Mutating a nanobody against 6-carboxy-5,6,7,8-tetrahydropterin synthase

The target was bacterial 6-carboxy-5,6,7,8-tetrahydropterin synthase.

Target sequence: MYELTVRSHFDAAHFLKNYQGKCAHIHGHTWQVEVKIRGNNLDETGMLVDFSLVKKNLRAIAGQLDHSLLNDLAFFKDINPTAENISKIIFYKMEESLKEYPVSVNSVTVWESPGAAATFIKDEEEGGE

Starting nanobody, numbered sequentially along the chain: QVQLQESGGGLVQSGGSLRLSCAASRNIIDLLDVGWYRQAPGNQRELVASITAGGRTYYVDSVKGRFTISRDIAENTVYLQMNSLNPEDTAVYYCKGENWRRDRFYAYWGKGTQVTVSS

Here is the predicted structure of the unmutated complex.
Amino acid sequence: MYELTVRSHFDAAHFLKNYQGKCAHIHGHTWQVEVKIRGNNLDETGMLVDFSLVKKNLRAIAGQLDHSLLNDLAFFKDINPTAENISKIIFYKMEESLKEYPVSVNSVTVWESPGAAATFIKDEEEGGE
Amino acid sequence: QVQLQESGGGLVQSGGSLRLSCAASRNIIDLLDVGWYRQAPGNQRELVASITAGGRTYYVDSVKGRFTISRDIAENTVYLQMNSLNPEDTAVYYCKGENWRRDRFYAYWGKGTQVTVSS
Repeated sequence: MYELTVRSHFDAAHFLKNYQGKCAHIHGHTWQVEVKIRGNNLDETGMLVDFSLVKKNLRAIAGQLDHSLLNDLAFFKDINPTAENISKIIFYKMEESLKEYPVSVNSVTVWESPGAAATFIKDEEEGGE
Repeated sequence: QVQLQESGGGLVQSGGSLRLSCAASRNIIDLLDVGWYRQAPGNQRELVASITAGGRTYYVDSVKGRFTISRDIAENTVYLQMNSLNPEDTAVYYCKGENWRRDRFYAYWGKGTQVTVSS
């Protein structure tokens, strides 16, 4: 089993509904993002999947979030854009972007600050393989 | 079941314009984040432009200033206006809708429309 790691970042604002404190007001972060991808089979050049492909897909996703108010996304209409929910959304966007490749997304980690991160890991018990 | 259908593709000369349409089968276009993607032969499918449910647009650098994405709620359709086309824009163009409902991610793809730009 091989695992690849790629990173990106984006600058975005958010606020939290039904919350008392600073996060109830619009404020921004530079969000750091790490995606881990797994697979078993290397191609003839010895790659699980091309890093440039994975980085391009992650940068496109980050670009869609960059310089935005995250609360404007359809994903956050009814849920708060917390680091937990952001990591989950990026996970599914990355999974979709790689669906035609023989790899799986293992985890997405999102740092709200250097000292605070959330990681989303899909529950393998429901996914079959 | 949500279905997306693209139209407006065709053959055009370099410097020309086309408008692509992405129509939803249900009256939900204002609830989706919508992206246009393209795939040339031998290449991966890549994002071109997107519009959030809130109306914020994003463009990749190669199309900025030439392409405009918009939504018409009354027609239940998202458009991609493509101006100043060049042969490098030749690809199958796909519409993708995304939303999050009841703790689940949904992605809906159209079947694609061919755009060919001749030199």

All structures and outcomes here came from computed predictions of the interface, and no affinity was measured.

1. The first mutation was L31E, in the binder's CDR1, where leucine only grazed the target's A74 and K77. The mutant scored above the starting design and became the best design so far. E31 made just a faint contact with A74, so direct contacts did not explain the gain. A charged side chain may have suited this peripheral site better than a hydrophobic one.

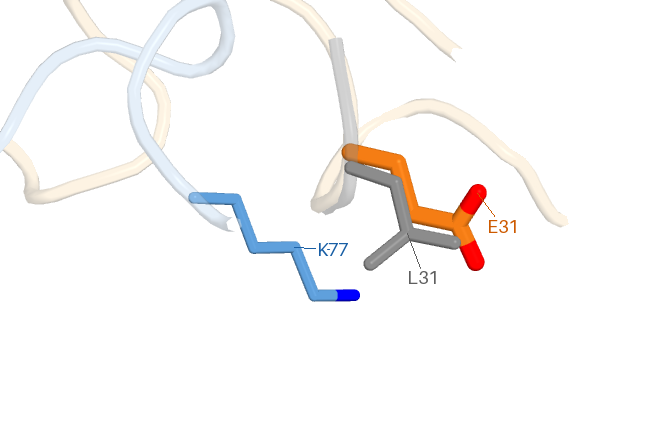
L31E near the target's K77, with the old side chain in gray, the new one in orange and the target in blue. These views use one predicted model apiece and draw its polar contacts as dashes; only those that persist from model to model count as bonds in the text.

2. F105V changed a CDR3 phenylalanine that lay against the target's loop residue F75 and helix residues Y92, K93 and E96. The mutation was predicted to diminish binding and was dropped. Valine kept the helix contacts but missed F75, and the pose shifted. The binder's D33 traded its hydrogen bond to the target's A74 backbone for a salt bridge with K93. Valine was probably too short to span helix and loop.

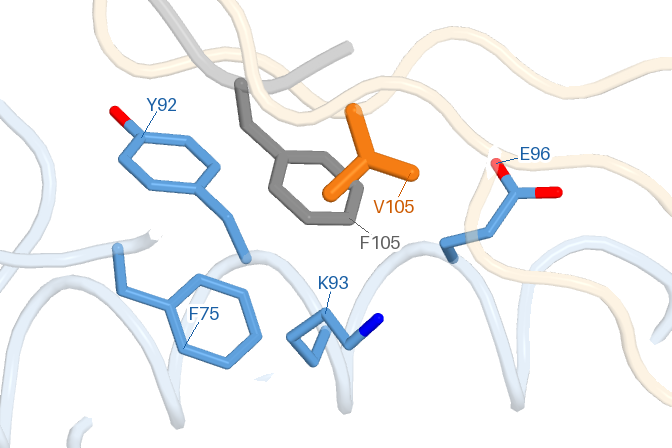
F105V among the target's F75, Y92, K93 and E96.

3. This mutant combined T52W and F105K. In CDR2, T52 had rested on the target's L73, while F105 had touched F75, Y92, K93 and E96. The pair scored far below the best design so far and was discarded. No reliable pose emerged, so there were no new contacts to read. Tryptophan might have crowded L73, or lysine might have been unwelcome beside the target's K93, but the effects could not be separated.

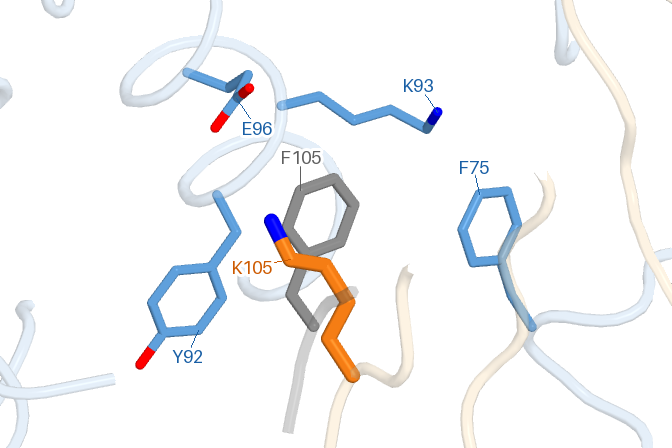
F105K with the target's F75, Y92, K93 and E96.

4. R56N replaced a CDR2 arginine that leaned on S68 in a target loop. This mutant was expected to be a stronger binder and became the best design so far. Asparagine touched the same serine, leaving the gain unexplained by contacts. One possibility was that a compact, neutral side chain served as well as a long, flexible one, and was easier to hold in place.

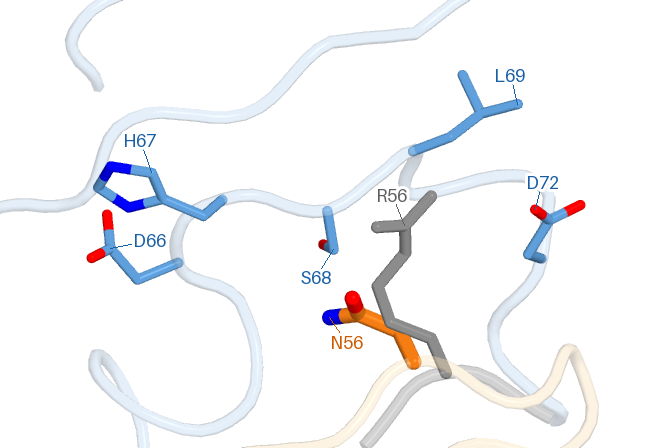
R56N beside the target's D66, H67, S68, L69 and D72.

5. Y58G removed a CDR2 tyrosine that lay over G63 in a target helix. The change was predicted to diminish binding greatly and was not kept. The new glycine had no consistent contact with the target. Because the target's G63 has no side chain, it offers a flat patch that a ring can cover. Losing that cover, and perhaps loosening the binder's backbone, was the likely cost.

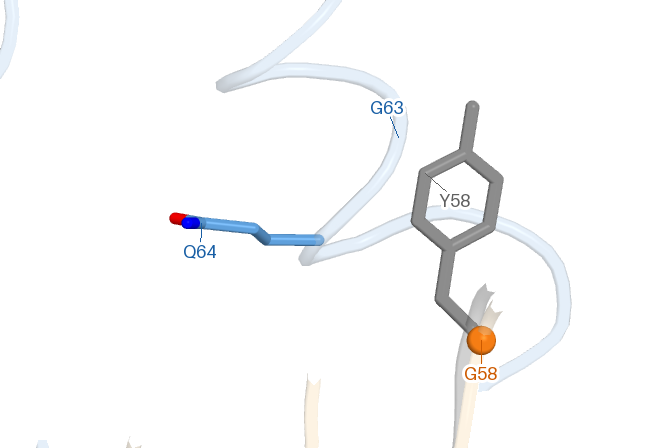
Y58G opposite the target's G63 and Q64.

6. K96R altered the base of CDR3, where the binder's K96 formed a salt bridge with the target's E96. The mutant scored below the best design so far, and lysine stayed. Arginine preserved the bridge but brought its positive charge close to the target's K93, and the binder's A107 lost contact with E96. The broader charged group probably picked up a repulsion that lysine had avoided.

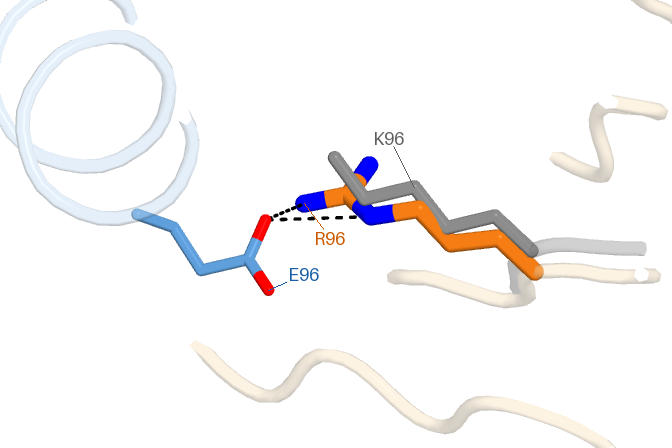
The binder's K96R mutation facing the target's E96.

7. In CDR1, D33F replaced an aspartate that touched the target's L73 and A74 and hydrogen-bonded to the A74 backbone. The mutant was expected to be a much weaker binder and was set aside. It could not be placed on the target with confidence. Although the neighboring target side chains were hydrophobic, their backbone was polar, and a phenyl ring presumably added bulk while giving up the hydrogen bond.

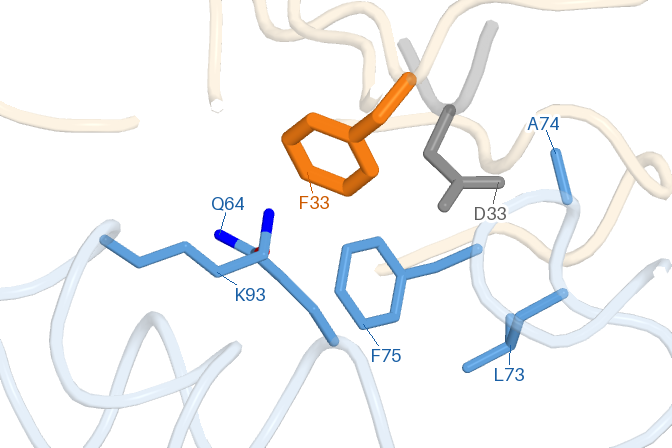
D33F with the target's Q64, L73, A74, F75 and K93.

8. F105I returned to the CDR3 ring that contacted the target's F75, Y92, K93 and E96. It scored far below the best design so far, so phenylalanine remained. Isoleucine reached only Y92 and K93. As with valine, the binder's D33 left the target's A74 for K93, and here the binder's A53 also lost A74. Hydrophobicity alone seemed insufficient, since neither branched side chain reproduced the ring's reach to F75.

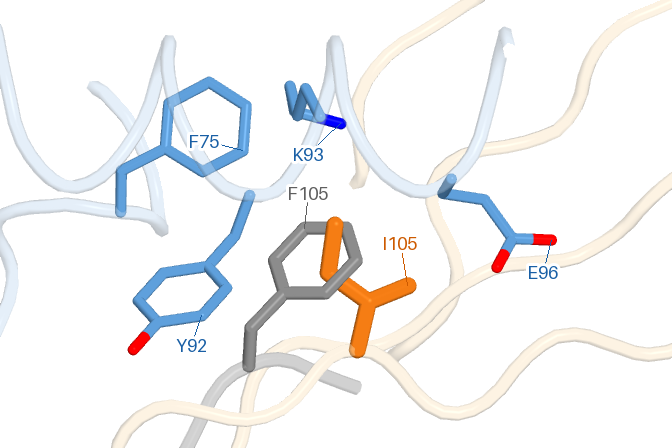
F105I against the target's F75, Y92, K93 and E96.

9. L32F in CDR1 and S50I in CDR2 were made together. L32 had only brushed the target's A74, and S50 had only brushed Q64. The combination was predicted to diminish binding sharply and was dropped. Both new side chains made the same faint contacts, which did not account for the loss. Added bulk may have disturbed the binder's own loops, but neither mutation could be singled out.

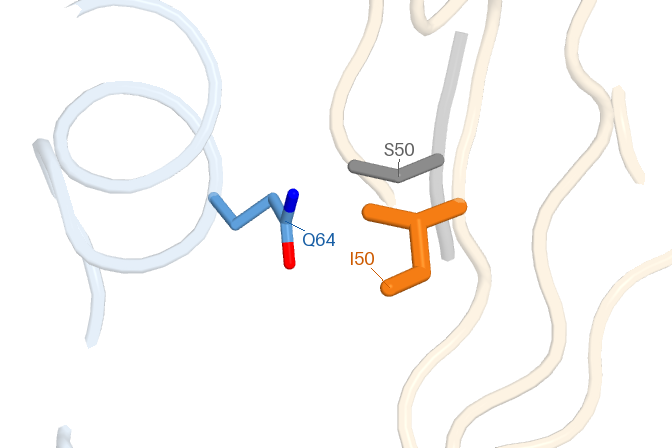
S50I next to the target's Q64.

10. F105Y added a hydroxyl to the CDR3 ring lying against the target's F75, Y92, K93 and E96. The mutation was predicted to boost binding and joined L31E and R56N in the best design so far. Tyrosine retained all those contacts, including the one with F75 that valine and isoleucine had lost. Its polar tip may have suited the charged surroundings, although no new hydrogen bond appeared to confirm this.

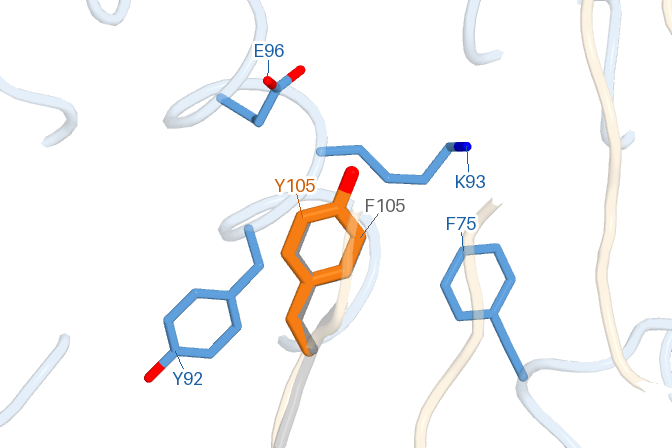
F105Y alongside the target's F75, Y92, K93 and E96.

11. E31Y revisited the CDR1 edge, where glutamate now skimmed the target's A74 and K77. The mutant scored about level with the best design so far, and E31 was retained. Tyrosine settled against K77, but the closer contact brought no clear benefit. That result suggested that negative charge was not essential here, since a neutral side chain with a polar tip did about as well.

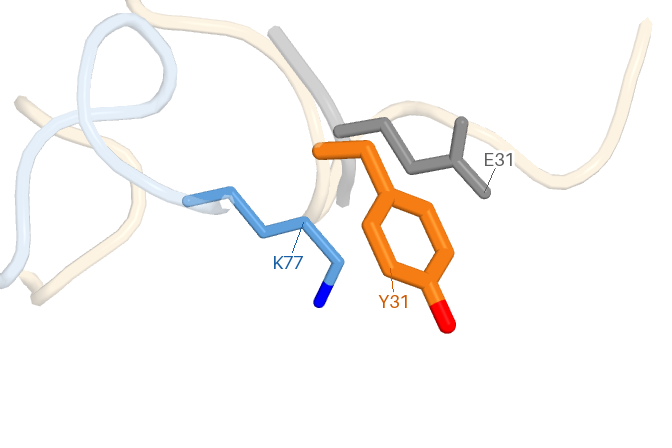
E31Y beside the target's K77.

12. N99F changed a CDR3 asparagine that lightly touched the target's A74 and F75. This mutant was expected to be a weaker binder and was not carried forward. Phenylalanine touched the same residues just as lightly, so the contacts offered no clear explanation. The ring found no snug fit against the target, and the asparagine may have been helping to shape CDR3.

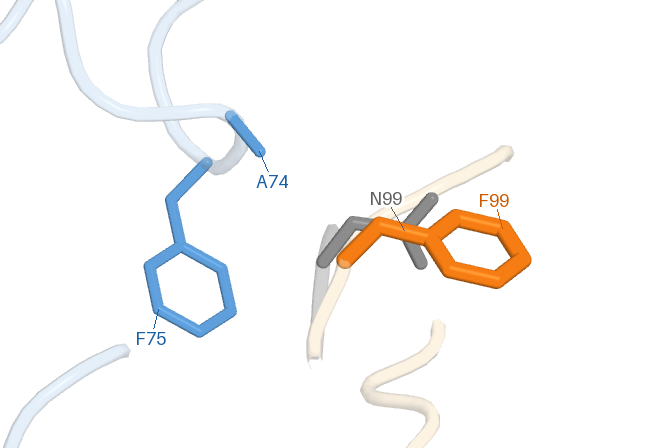
N99F near the target's A74 and F75.

13. D33E was paired with Y58N. The binder's D33 had contacted the target's L73, A74 and F75 and hydrogen-bonded to the A74 backbone, while Y58 had covered G63. The mutant scored far below the best design so far and was discarded. Glutamate kept the aspartate's interactions, but N58 only grazed G63 and Q64, and the binder's N56 lost the target's S68. Losing the ring was a plausible cause, given Y58G, though D33E could also have contributed.

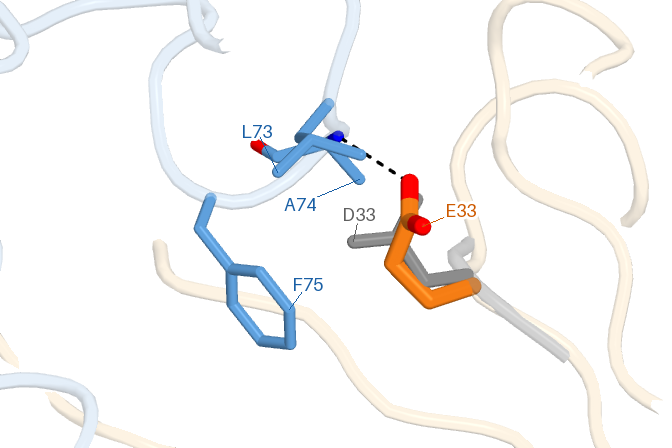
D33E against the target's L73, A74 and F75.

14. N56E and Y105M came next. The binder's N56 had rested on the target's S68, and Y105 on F75, Y92, K93 and E96. Together they were predicted to diminish binding greatly, and neither was kept. E56 put a negative charge near the target's D72, and methionine missed F75. The binder also lost its K96 salt bridge to the target's E96 and its E98 contact with F75. Repulsion and the missing ring could each have mattered.

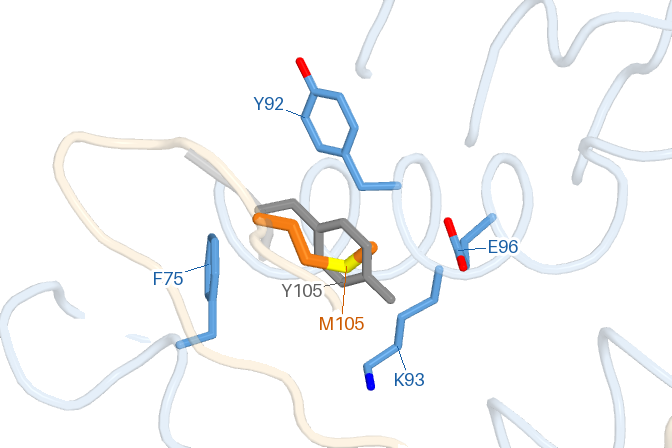
Y105M among the target's F75, Y92, K93 and E96.

15. This mutant joined S50I with K96L. The binder's S50 had made slight contact with the target's Q64, and its K96 had paired with the target's E96. The result was expected to be a much weaker binder and was dropped. I50 now pressed against Q64, but L96 had no lasting contact, and the binder's D33 lost its hold on the target's L73 and A74. Removing the salt bridge probably hurt, although S50I, present in both this mutant and mutant 9, was also suspect.

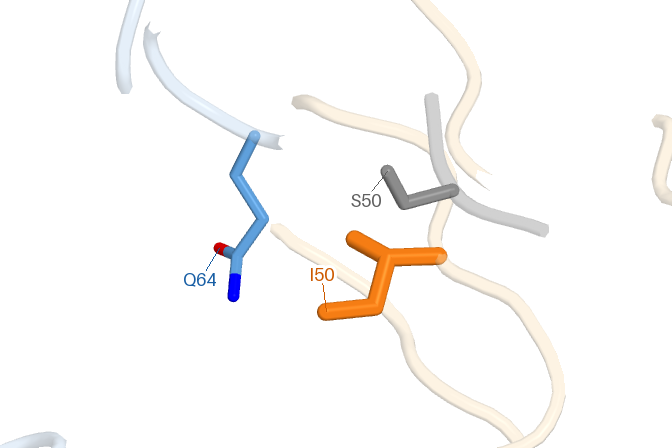
S50I facing the target's Q64.

16. A53I enlarged a CDR2 alanine that sat against the target's A74. Predicted binding was essentially unchanged, and alanine stayed. Isoleucine reached L73 as well as A74, while the binder's D33 lost contact with the target's F75. The position apparently had room for more bulk, but the contact gained may have been offset by the one lost.

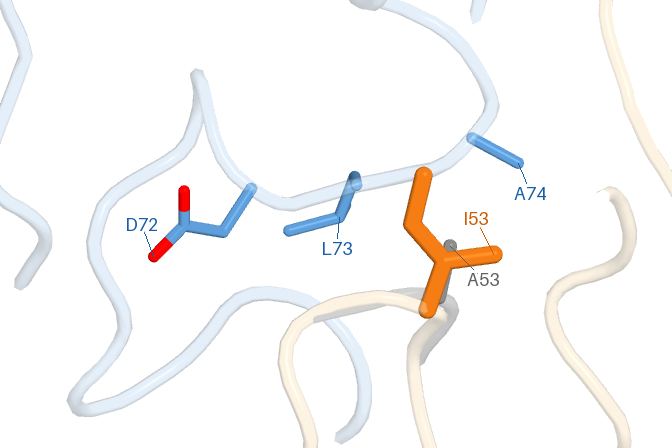
A53I beside the target's D72, L73 and A74.

17. T52N in CDR2 was combined with Y106N in CDR3. T52 had touched the target's L73, whereas Y106 had no persistent target contact. The mutant scored above the best design so far, and both mutations were kept. N52 still touched L73, and N106 still made no regular contact. Elsewhere, the binder's N56 gained a hydrogen bond to the target's H67 backbone, its N99 settled against A74 and its E46 against K56, while its D103 lost a salt bridge to K88. The benefit may have come from subtle reseating of the binder, and could not be assigned to either mutation.

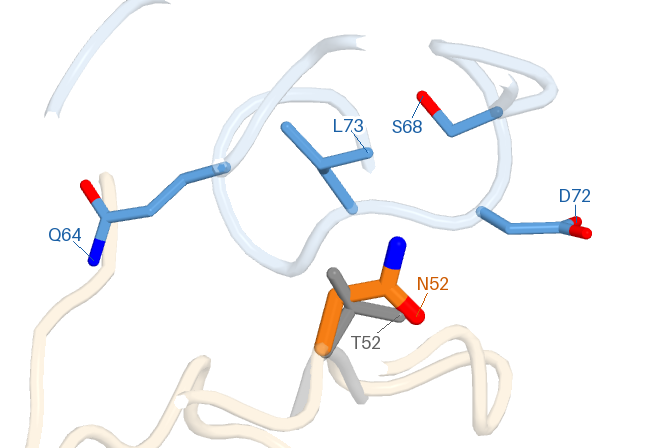
T52N with the target's Q64, S68, D72 and L73.

Mutant 17 was the best design overall, carrying L31E, T52N, R56N, F105Y and Y106N. It scored far above the starting nanobody, and its interface was predicted with confidence.

Final sequence: QVQLQESGGGLVQSGGSLRLSCAASRNIIDELDVGWYRQAPGNQRELVASINAGGNTYYVDSVKGRFTISRDIAENTVYLQMNSLNPEDTAVYYCKGENWRRDRYNAYWGKGTQVTVSS

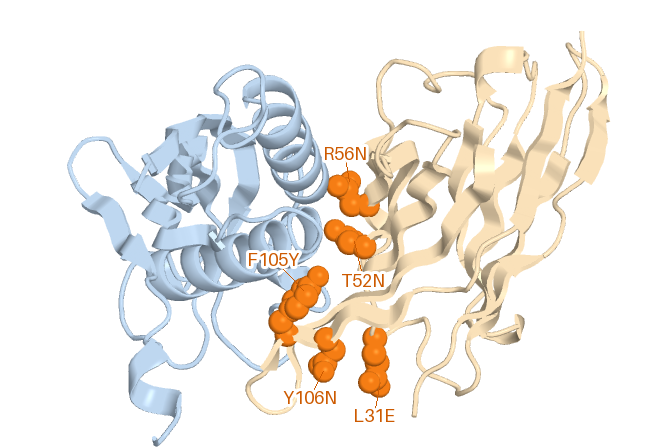
The final complex, with the target in pale blue, the binder in pale orange and the mutated side chains as orange spheres.

Against this target, the predictions favored an aromatic ring at binder position 105, preferably tyrosine, spanning the target's F75 and the helix bearing Y92, K93 and E96. They also favored keeping the binder's Y58 over the target's G63, its D33 hydrogen-bonded to the A74 backbone, and its K96 paired with the target's E96. Compact, neutral asparagine suited binder position 56, and glutamate or tyrosine suited the edge at 31.

Other modelled contacts were never tested by mutation. The binder's W100 lay against the target's F75, I79, K88, I89 and Y92, its E98 paired with K93, and its G54 bonded to the D72 backbone. Its framework residues Q44, E46, L47 and W109 engaged the target's helices.

The predictions disfavored non-aromatic side chains at binder position 105, loss of the ring at 58, phenylalanine at 33 or 99, and arginine at 96. Tryptophan at 52, isoleucine at 50, phenylalanine at 32, glutamate at 56 and leucine at 96 warranted caution, though they were tried only in pairs. Overall, the predictions favored preserving the aromatic contacts and polar anchors over adding hydrophobic bulk around them.